Changing an antibody Fv against LexA, one residue at a time

The target was the transcriptional repressor LexA from Bacillota, possibly a single domain of it: MYSNLYYKQVEILNFIKYSTNENGYSPSIREIAKGVNLNSSSTVFCHLKKLEKLGYIKRKPNQPRSIIVLD

The starting Fv, with each chain numbered sequentially, was: VH: EVQLVQSGAEVKKPGASVKVSCKASGYTSRKGAYHWVRQAPGQGLEWIGGISLSLDVDFYRRKFQGRVTMTADTSTSTVYMELSSLRSEDTAVYYCARTKLLSLYFAYWGQGTLVTVSS VL: DVQVTQSPSSLSASVGDRVTITCRSSESLSGGPGSYGLSWYLHKPGKAPQLLIYERKKRASGVPDRFSGSGSGTDFTLTISSLQPEDFATYYCQQSHGPPWTFGQGTKVEIK

Computed backbone of the complex, before any changes:
């Protein structure tokens, strides 16, 4: 059984890494939503909060394009 | 660095089950995911599934769904893969592998466990 | 499922040769998470596989600079600029564009 949570978390993380590598700056929440086929920026935000809590990213609240993937 | 040490070789009959262990040592983080990959004789590598302790989820390749279970014992830093209803075509070397974070590549590998299924 | 196919299936080479192995995916790995999910492994009989290249072109820790990865879309290449005795092994590409994560069938590099 594939877990949608695992795949979506990986998908979002890789999109941030891909977008940052190609553009030189991190993607907006809206761009992440489009890139991983989510209809809602609030859904992406919930995923980002979980990734941040678990230590996979850091970001500055209320600052667009502030996401850094932690290794 | 992480070291993954697997349990020893197994010989099983068709219809039986096997449970392979993979113990992690060194700098182990909850953020990495553990995966299982096998190689049948004369064949390439085949991903089976994995488990993420941080996300508390397990996930399996569809062809193994219903026959494979992956679990973990965090107190001993050990993950397990159990494969049931064994067939001769399940004869393979089974590797545990681990990602650094949620990455899609396997940075650390165990030494492999040969499982032989024969009558 | 996304399939990846390696070419050649085997090759014979001498120490010092430049070796090129190709990995072709059944779907484009451009855009989105898939572009990061192409990696290369070295595997010797009786040993664990060893990560060589991750995220298409990044060398794993401790991997000599004679190994390089390149490519995009459907076509990817592993290059060994000057083959060494320890490089005789089977090489696998692996895609992580989408589940299930799949490996190429392998390329055996043998001593000539």

All structures and binding effects described here came from computation, and none was measured in an experiment.

Design 1. The change Phe59Trp enlarged a heavy-chain CDR-H2 ring that rested against target Tyr6. Predicted affinity fell relative to the starting design, which remained the running best. The variant could not be placed reliably on the target, so crowding by the larger indole was only a possible explanation.

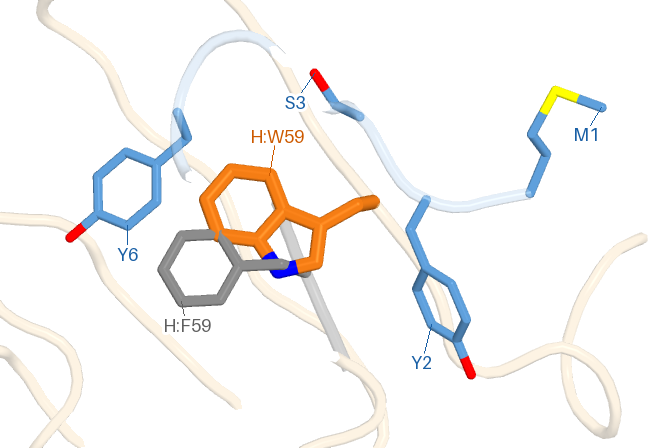
Heavy-chain Phe59Trp is shown with the old side chain in gray, the new one in orange, and target Met1, Tyr2, Ser3 and Tyr6 in blue. Each close-up shows one of several predicted models, with close polar atoms joined by dashes; the discussion ignores those that don't recur across predictions.

Design 2. Heavy-chain Asp58Leu removed a negative charge from a CDR-H2 position that only grazed target Ser3. The change was expected to reduce affinity and was dropped. Its new contacts were uncertain, and the aspartate's marginal contact did not explain the loss.

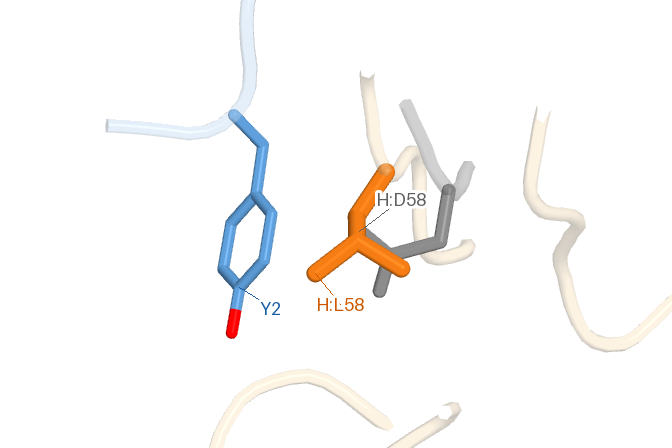
Heavy-chain Asp58Leu is shown with target Tyr2.

Design 3. In CDR-L1, light-chain Pro33His replaced a proline lying against target Glu11 and Asn14. Predicted affinity fell, so proline stayed. No dependable binding geometry emerged. Because proline restricts the backbone, histidine may have loosened the loop where it met this target helix.

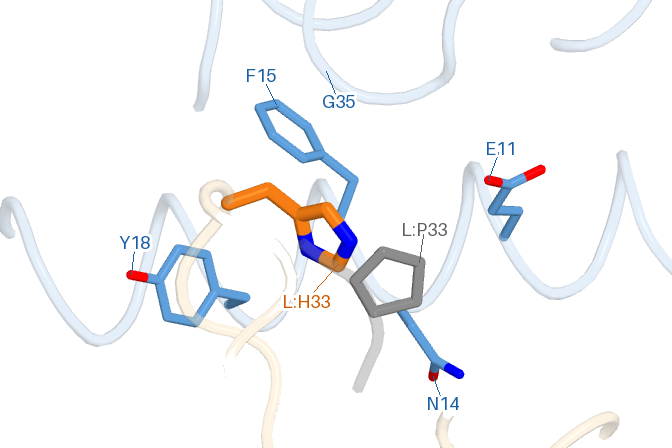
Light-chain Pro33His, laid onto the earlier design's pose, is shown with target Glu11, Asn14, Phe15 and Tyr18.

Design 4. Heavy-chain Leu101His put a polar ring in CDR-H3, where leucine had touched target Tyr56 and Asp71. This was expected to reduce affinity, and the running best was unchanged. The histidine's placement was unclear, but its rigid ring may have fitted the available space poorly.

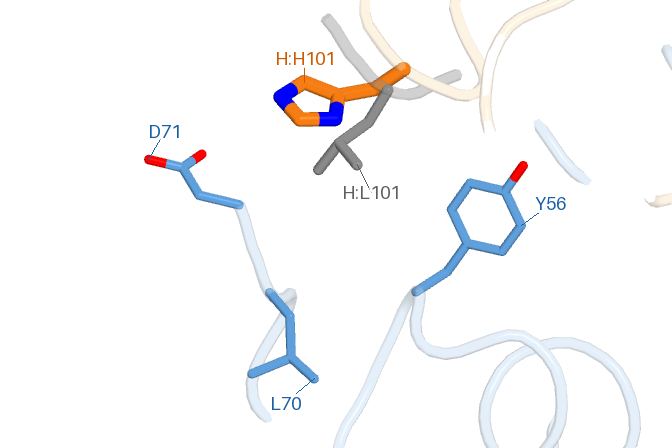
Heavy-chain Leu101His is shown beside target Tyr56, Leu70 and Asp71.

Design 5. Heavy-chain Lys31Leu altered a CDR-H1 residue that lay against target Gly55 and Tyr56. The lysine donated a hydrogen bond to the Gly55 backbone, while its own backbone bonded to Tyr56. Predicted affinity fell, and lysine was kept. The new complex was too uncertain to interpret, but a leucine side chain cannot donate a hydrogen bond, which plausibly contributed.

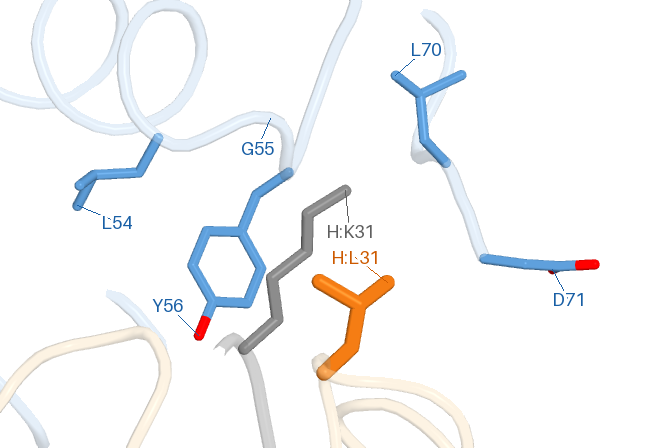
Heavy-chain Lys31Leu is shown with target Leu54, Gly55, Tyr56 and Asp71.

Design 6. Light-chain Ser35Asp introduced a charge at a CDR-L1 serine that contacted target Tyr18. The design was set aside because predicted affinity fell. Its contacts could not be assigned with confidence, though partly burying a carboxylate beside an aromatic ring could have been costly.

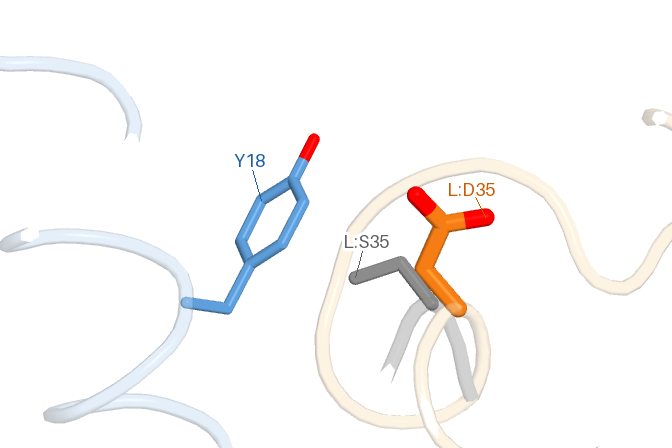
Light-chain Ser35Asp is shown beside target Tyr18.

Design 7. Heavy-chain Phe59Tyr added a hydroxyl to the ring that met target Tyr6. Predicted affinity fell sharply, and phenylalanine remained. There was no trustworthy structure to show why. Tyrosine and tryptophan both add bulk and a polar group, so the two results suggested a snug site suited to a plain nonpolar ring.

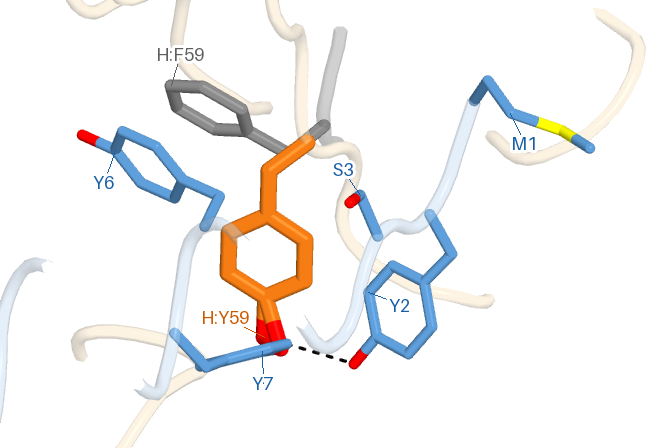
Heavy-chain Phe59Tyr is shown with target Tyr2, Ser3, Tyr6 and Tyr7.

Design 8. Light-chain Gly31Ala added a methyl group to a CDR-L1 residue that just brushed target Tyr18. The addition was expected to reduce affinity and was not retained. The variant's position on the target was unresolved. Glycine can adopt backbone angles unfavorable to alanine, and the loop may have needed that freedom.

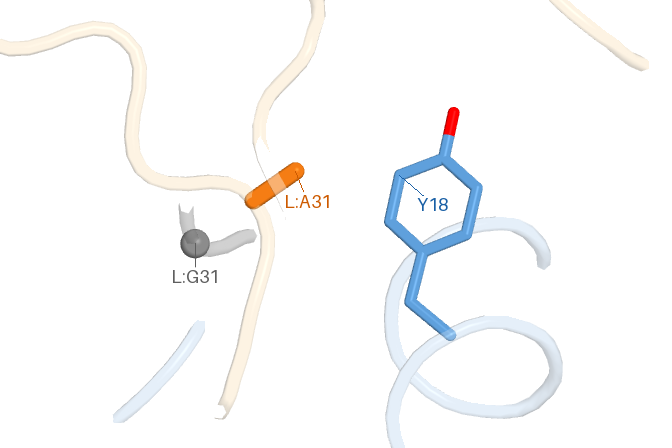
Light-chain Gly31Ala is shown with target Tyr18.

Design 9. In CDR-L2, light-chain Glu55Gln neutralized a glutamate that formed a salt bridge with target Lys17. Predicted affinity fell, leaving glutamate in place. Although the new contacts were uncertain, glutamine is nearly the same size, which pointed to the missing carboxylate as a likely cause.

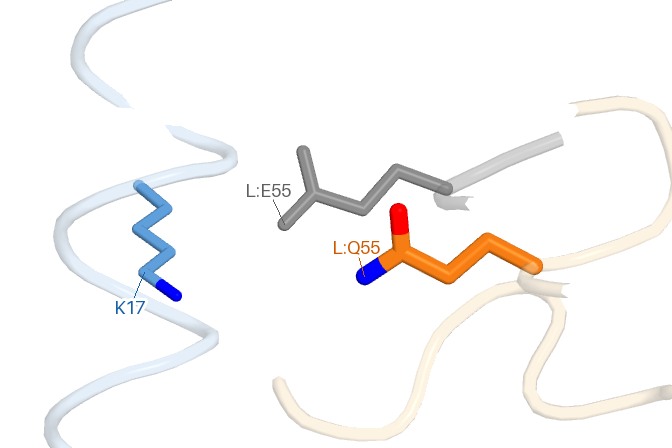
Light-chain Glu55Gln is shown beside target Lys17.

Design 10. Heavy-chain Leu101Trp placed a much larger side chain where leucine met target Tyr56 and Asp71. It was expected to reduce affinity, so the starting design was still the running best. The modelled arrangement was unreliable, but together with the histidine result, this suggested that rings were poorly accommodated here.

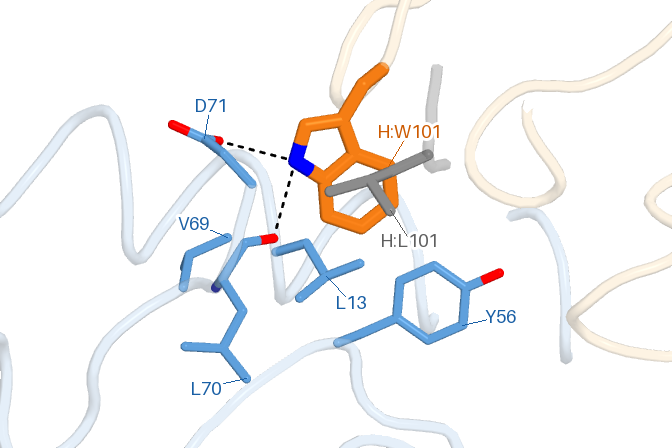
Heavy-chain Leu101Trp is shown with target Leu13, Tyr56, Val69 and Asp71.

Design 11. Light-chain Pro99Leu replaced a CDR-L3 proline that sat against target Tyr2 and Tyr7. Predicted affinity rose, and this design became the running best. Leucine touched the same tyrosines, while contacts shifted elsewhere. Heavy-chain His35 gained a hydrogen bond to target Tyr6, heavy-chain Ser54 settled against target Tyr56, and the backbone of heavy-chain Leu102 bonded to target Asn14. Meanwhile, Leu102 left target Tyr6, and light-chain Tyr36 lost its hydrogen bond and packing with target Lys17. The more flexible leucine may have let the Fv seat itself better while still covering the aromatic patch.

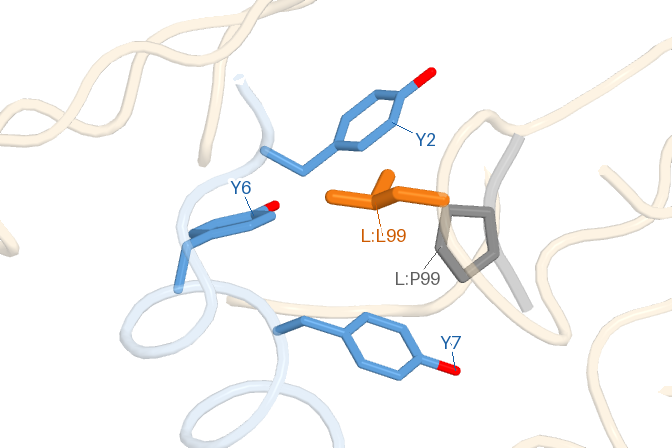
Light-chain Pro99Leu is shown with target Tyr2, Tyr6 and Tyr7.

Design 12. On that background, heavy-chain Leu55Phe enlarged a CDR-H2 side chain touching target Tyr6 and Gln9. The change was expected to enhance affinity and was carried forward. Phenylalanine kept those contacts and also reached target Lys50, Leu54 and Tyr56, so it probably helped by filling space between two target helices. Hydrogen bonds appeared between heavy-chain Lys31 and the target Asp71 backbone, and between the light-chain Ser96 backbone and target Tyr7. Heavy-chain Leu102 traded target Gln9 for Tyr6, while heavy-chain Ala33 and His35 lost their interactions with that tyrosine.

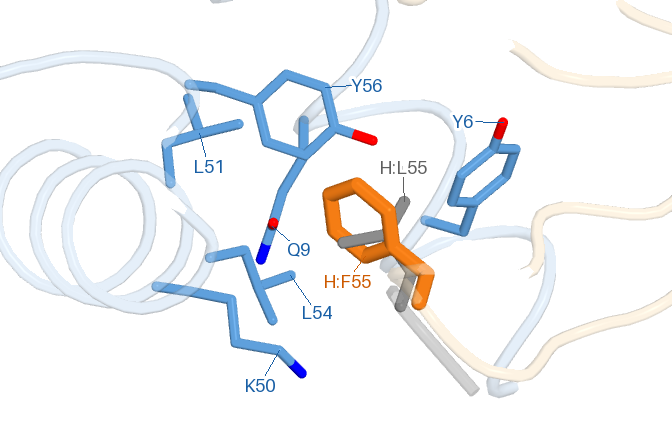
Heavy-chain Leu55Phe is shown among target Tyr6, Gln9, Lys50, Leu54 and Tyr56.

Design 13. Heavy-chain Leu101Ser put a small polar residue in place of the leucine contacting target Tyr56 and Asp71. Predicted affinity rose, making this the running best. Serine only skimmed target Leu13 and Tyr56, so added contacts did not explain the gain. It may have relieved crowding or left target Asp71 more accessible to water. A preference for less bulk also fitted the histidine and tryptophan results, although those changes were made in the starting design.

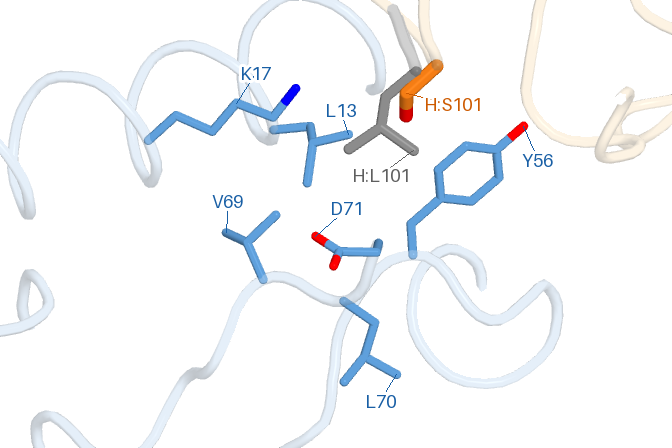
Heavy-chain Leu101Ser is shown with target Leu13, Lys17, Tyr56 and Asp71.

Design 14. Heavy-chain Ser52Trp substituted an indole for a small CDR-H2 side chain next to target Tyr6. Predicted affinity fell steeply, and serine was retained. Tryptophan still touched Tyr6, but heavy-chain Phe59 no longer did. Light-chain Pro33 also parted from target Asn14, and light-chain Trp101 lost its packing against target Tyr7. The large ring probably acted as a wedge, disturbing the fit of both chains.

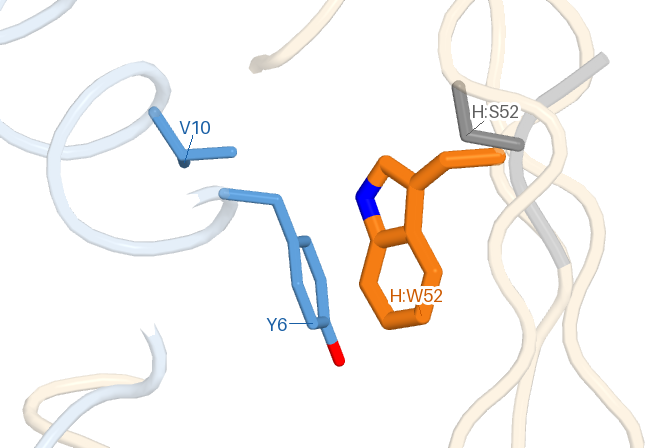
Heavy-chain Ser52Trp is shown beside target Tyr6 and Val10.

Design 15. Light-chain Glu55Arg reversed the charge of a residue that, in the running best, lay against target Tyr18 and hydrogen-bonded to it. The reversal was expected to reduce affinity and was discarded. Arginine stayed against Tyr18 without the hydrogen bond, and light-chain Pro33 lost contact with target Asn14. Taken with the glutamine result, this suggested a preference for a carboxylate, which can pair with lysine or accept a hydrogen bond from tyrosine.

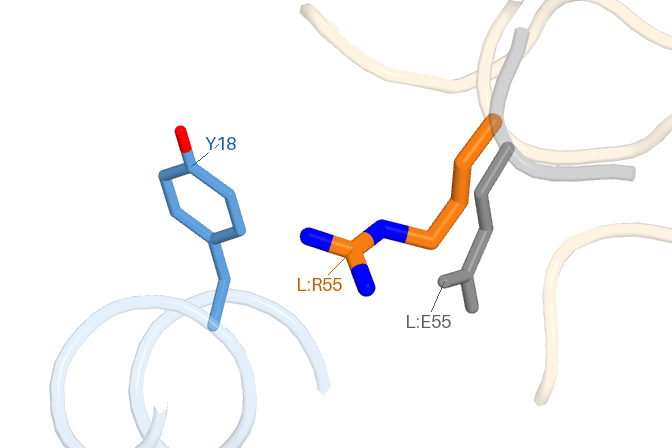
Light-chain Glu55Arg is shown with target Tyr18.

Design 16. Light-chain Pro100Asp replaced a CDR-L3 proline resting on target Tyr2. Predicted affinity fell, and the running best stood. Aspartate made no persistent contact with the target. The hydrogen bonds from light-chain Ser96 and Trp101 to target Tyr7 disappeared, as did the contact between light-chain Pro33 and target Glu11. Proline likely supplied a nonpolar surface for Tyr2 and a loop shape that positioned its neighbors.

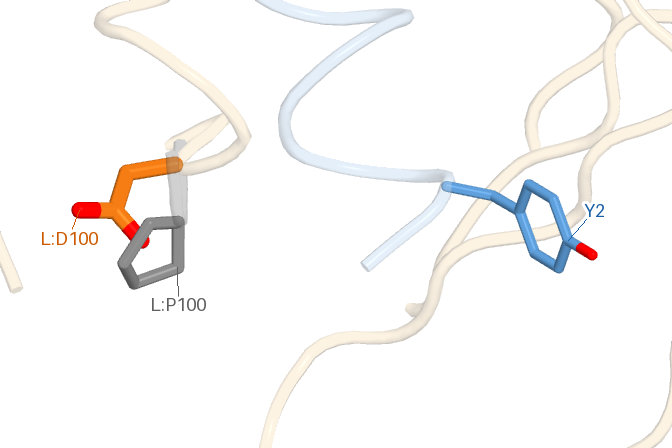
Light-chain Pro100Asp is shown beside target Tyr2.

The overall best was design 13, which carried light-chain Pro99Leu with heavy-chain Leu55Phe and Leu101Ser: VH: EVQLVQSGAEVKKPGASVKVSCKASGYTSRKGAYHWVRQAPGQGLEWIGGISLSFDVDFYRRKFQGRVTMTADTSTSTVYMELSSLRSEDTAVYYCARTKSLSLYFAYWGQGTLVTVSS VL: DVQVTQSPSSLSASVGDRVTITCRSSESLSGGPGSYGLSWYLHKPGKAPQLLIYERKKRASGVPDRFSGSGSGTDFTLTISSLQPEDFATYYCQQSHGLPWTFGQGTKVEIK

Its predicted affinity was far above that of the starting design, and its interface was modelled with moderate confidence.

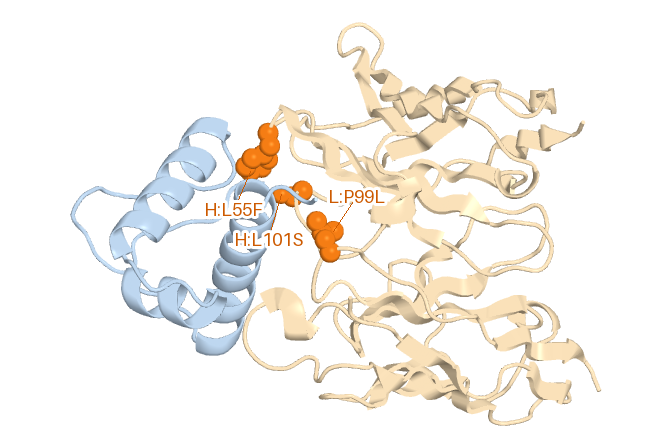
The whole final complex is shown with the target in pale blue, the binder in pale orange, and the side chains that differ from the start as orange spheres.

The predictions favored a binder that fitted closely around the target's tyrosines. In the heavy chain, that meant phenylalanine at position 55 to span target Tyr6, Leu54 and Tyr56, with Phe59 and a small Ser52 beside Tyr6. Heavy-chain Lys31 supplied hydrogen bonds to the target backbone at Gly55 and Asp71, and position 101 fared best as a small serine. Heavy-chain Ser54 and Leu102 also met target Tyr56, although neither was varied.

In the light chain, the predictions favored nonpolar Leu99 and Pro100 over the patch formed by target Tyr2 and Tyr7, where the unvaried Ser96 and Trp101 added hydrogen bonds. Along the target helix from Glu11 to Tyr18, they favored light-chain Pro33 and an acidic Glu55.

The predictions weighed most heavily against tryptophan at heavy-chain position 52 and tyrosine at 59. They also disfavored tryptophan at heavy-chain 59, rings at 101 and leucine at 31 or 58, along with aspartate at light-chain 35 or 100 and alanine at light-chain 31. Extra bulk appeared most useful where it could reach more target surface, and costly where it displaced existing contacts without adding any.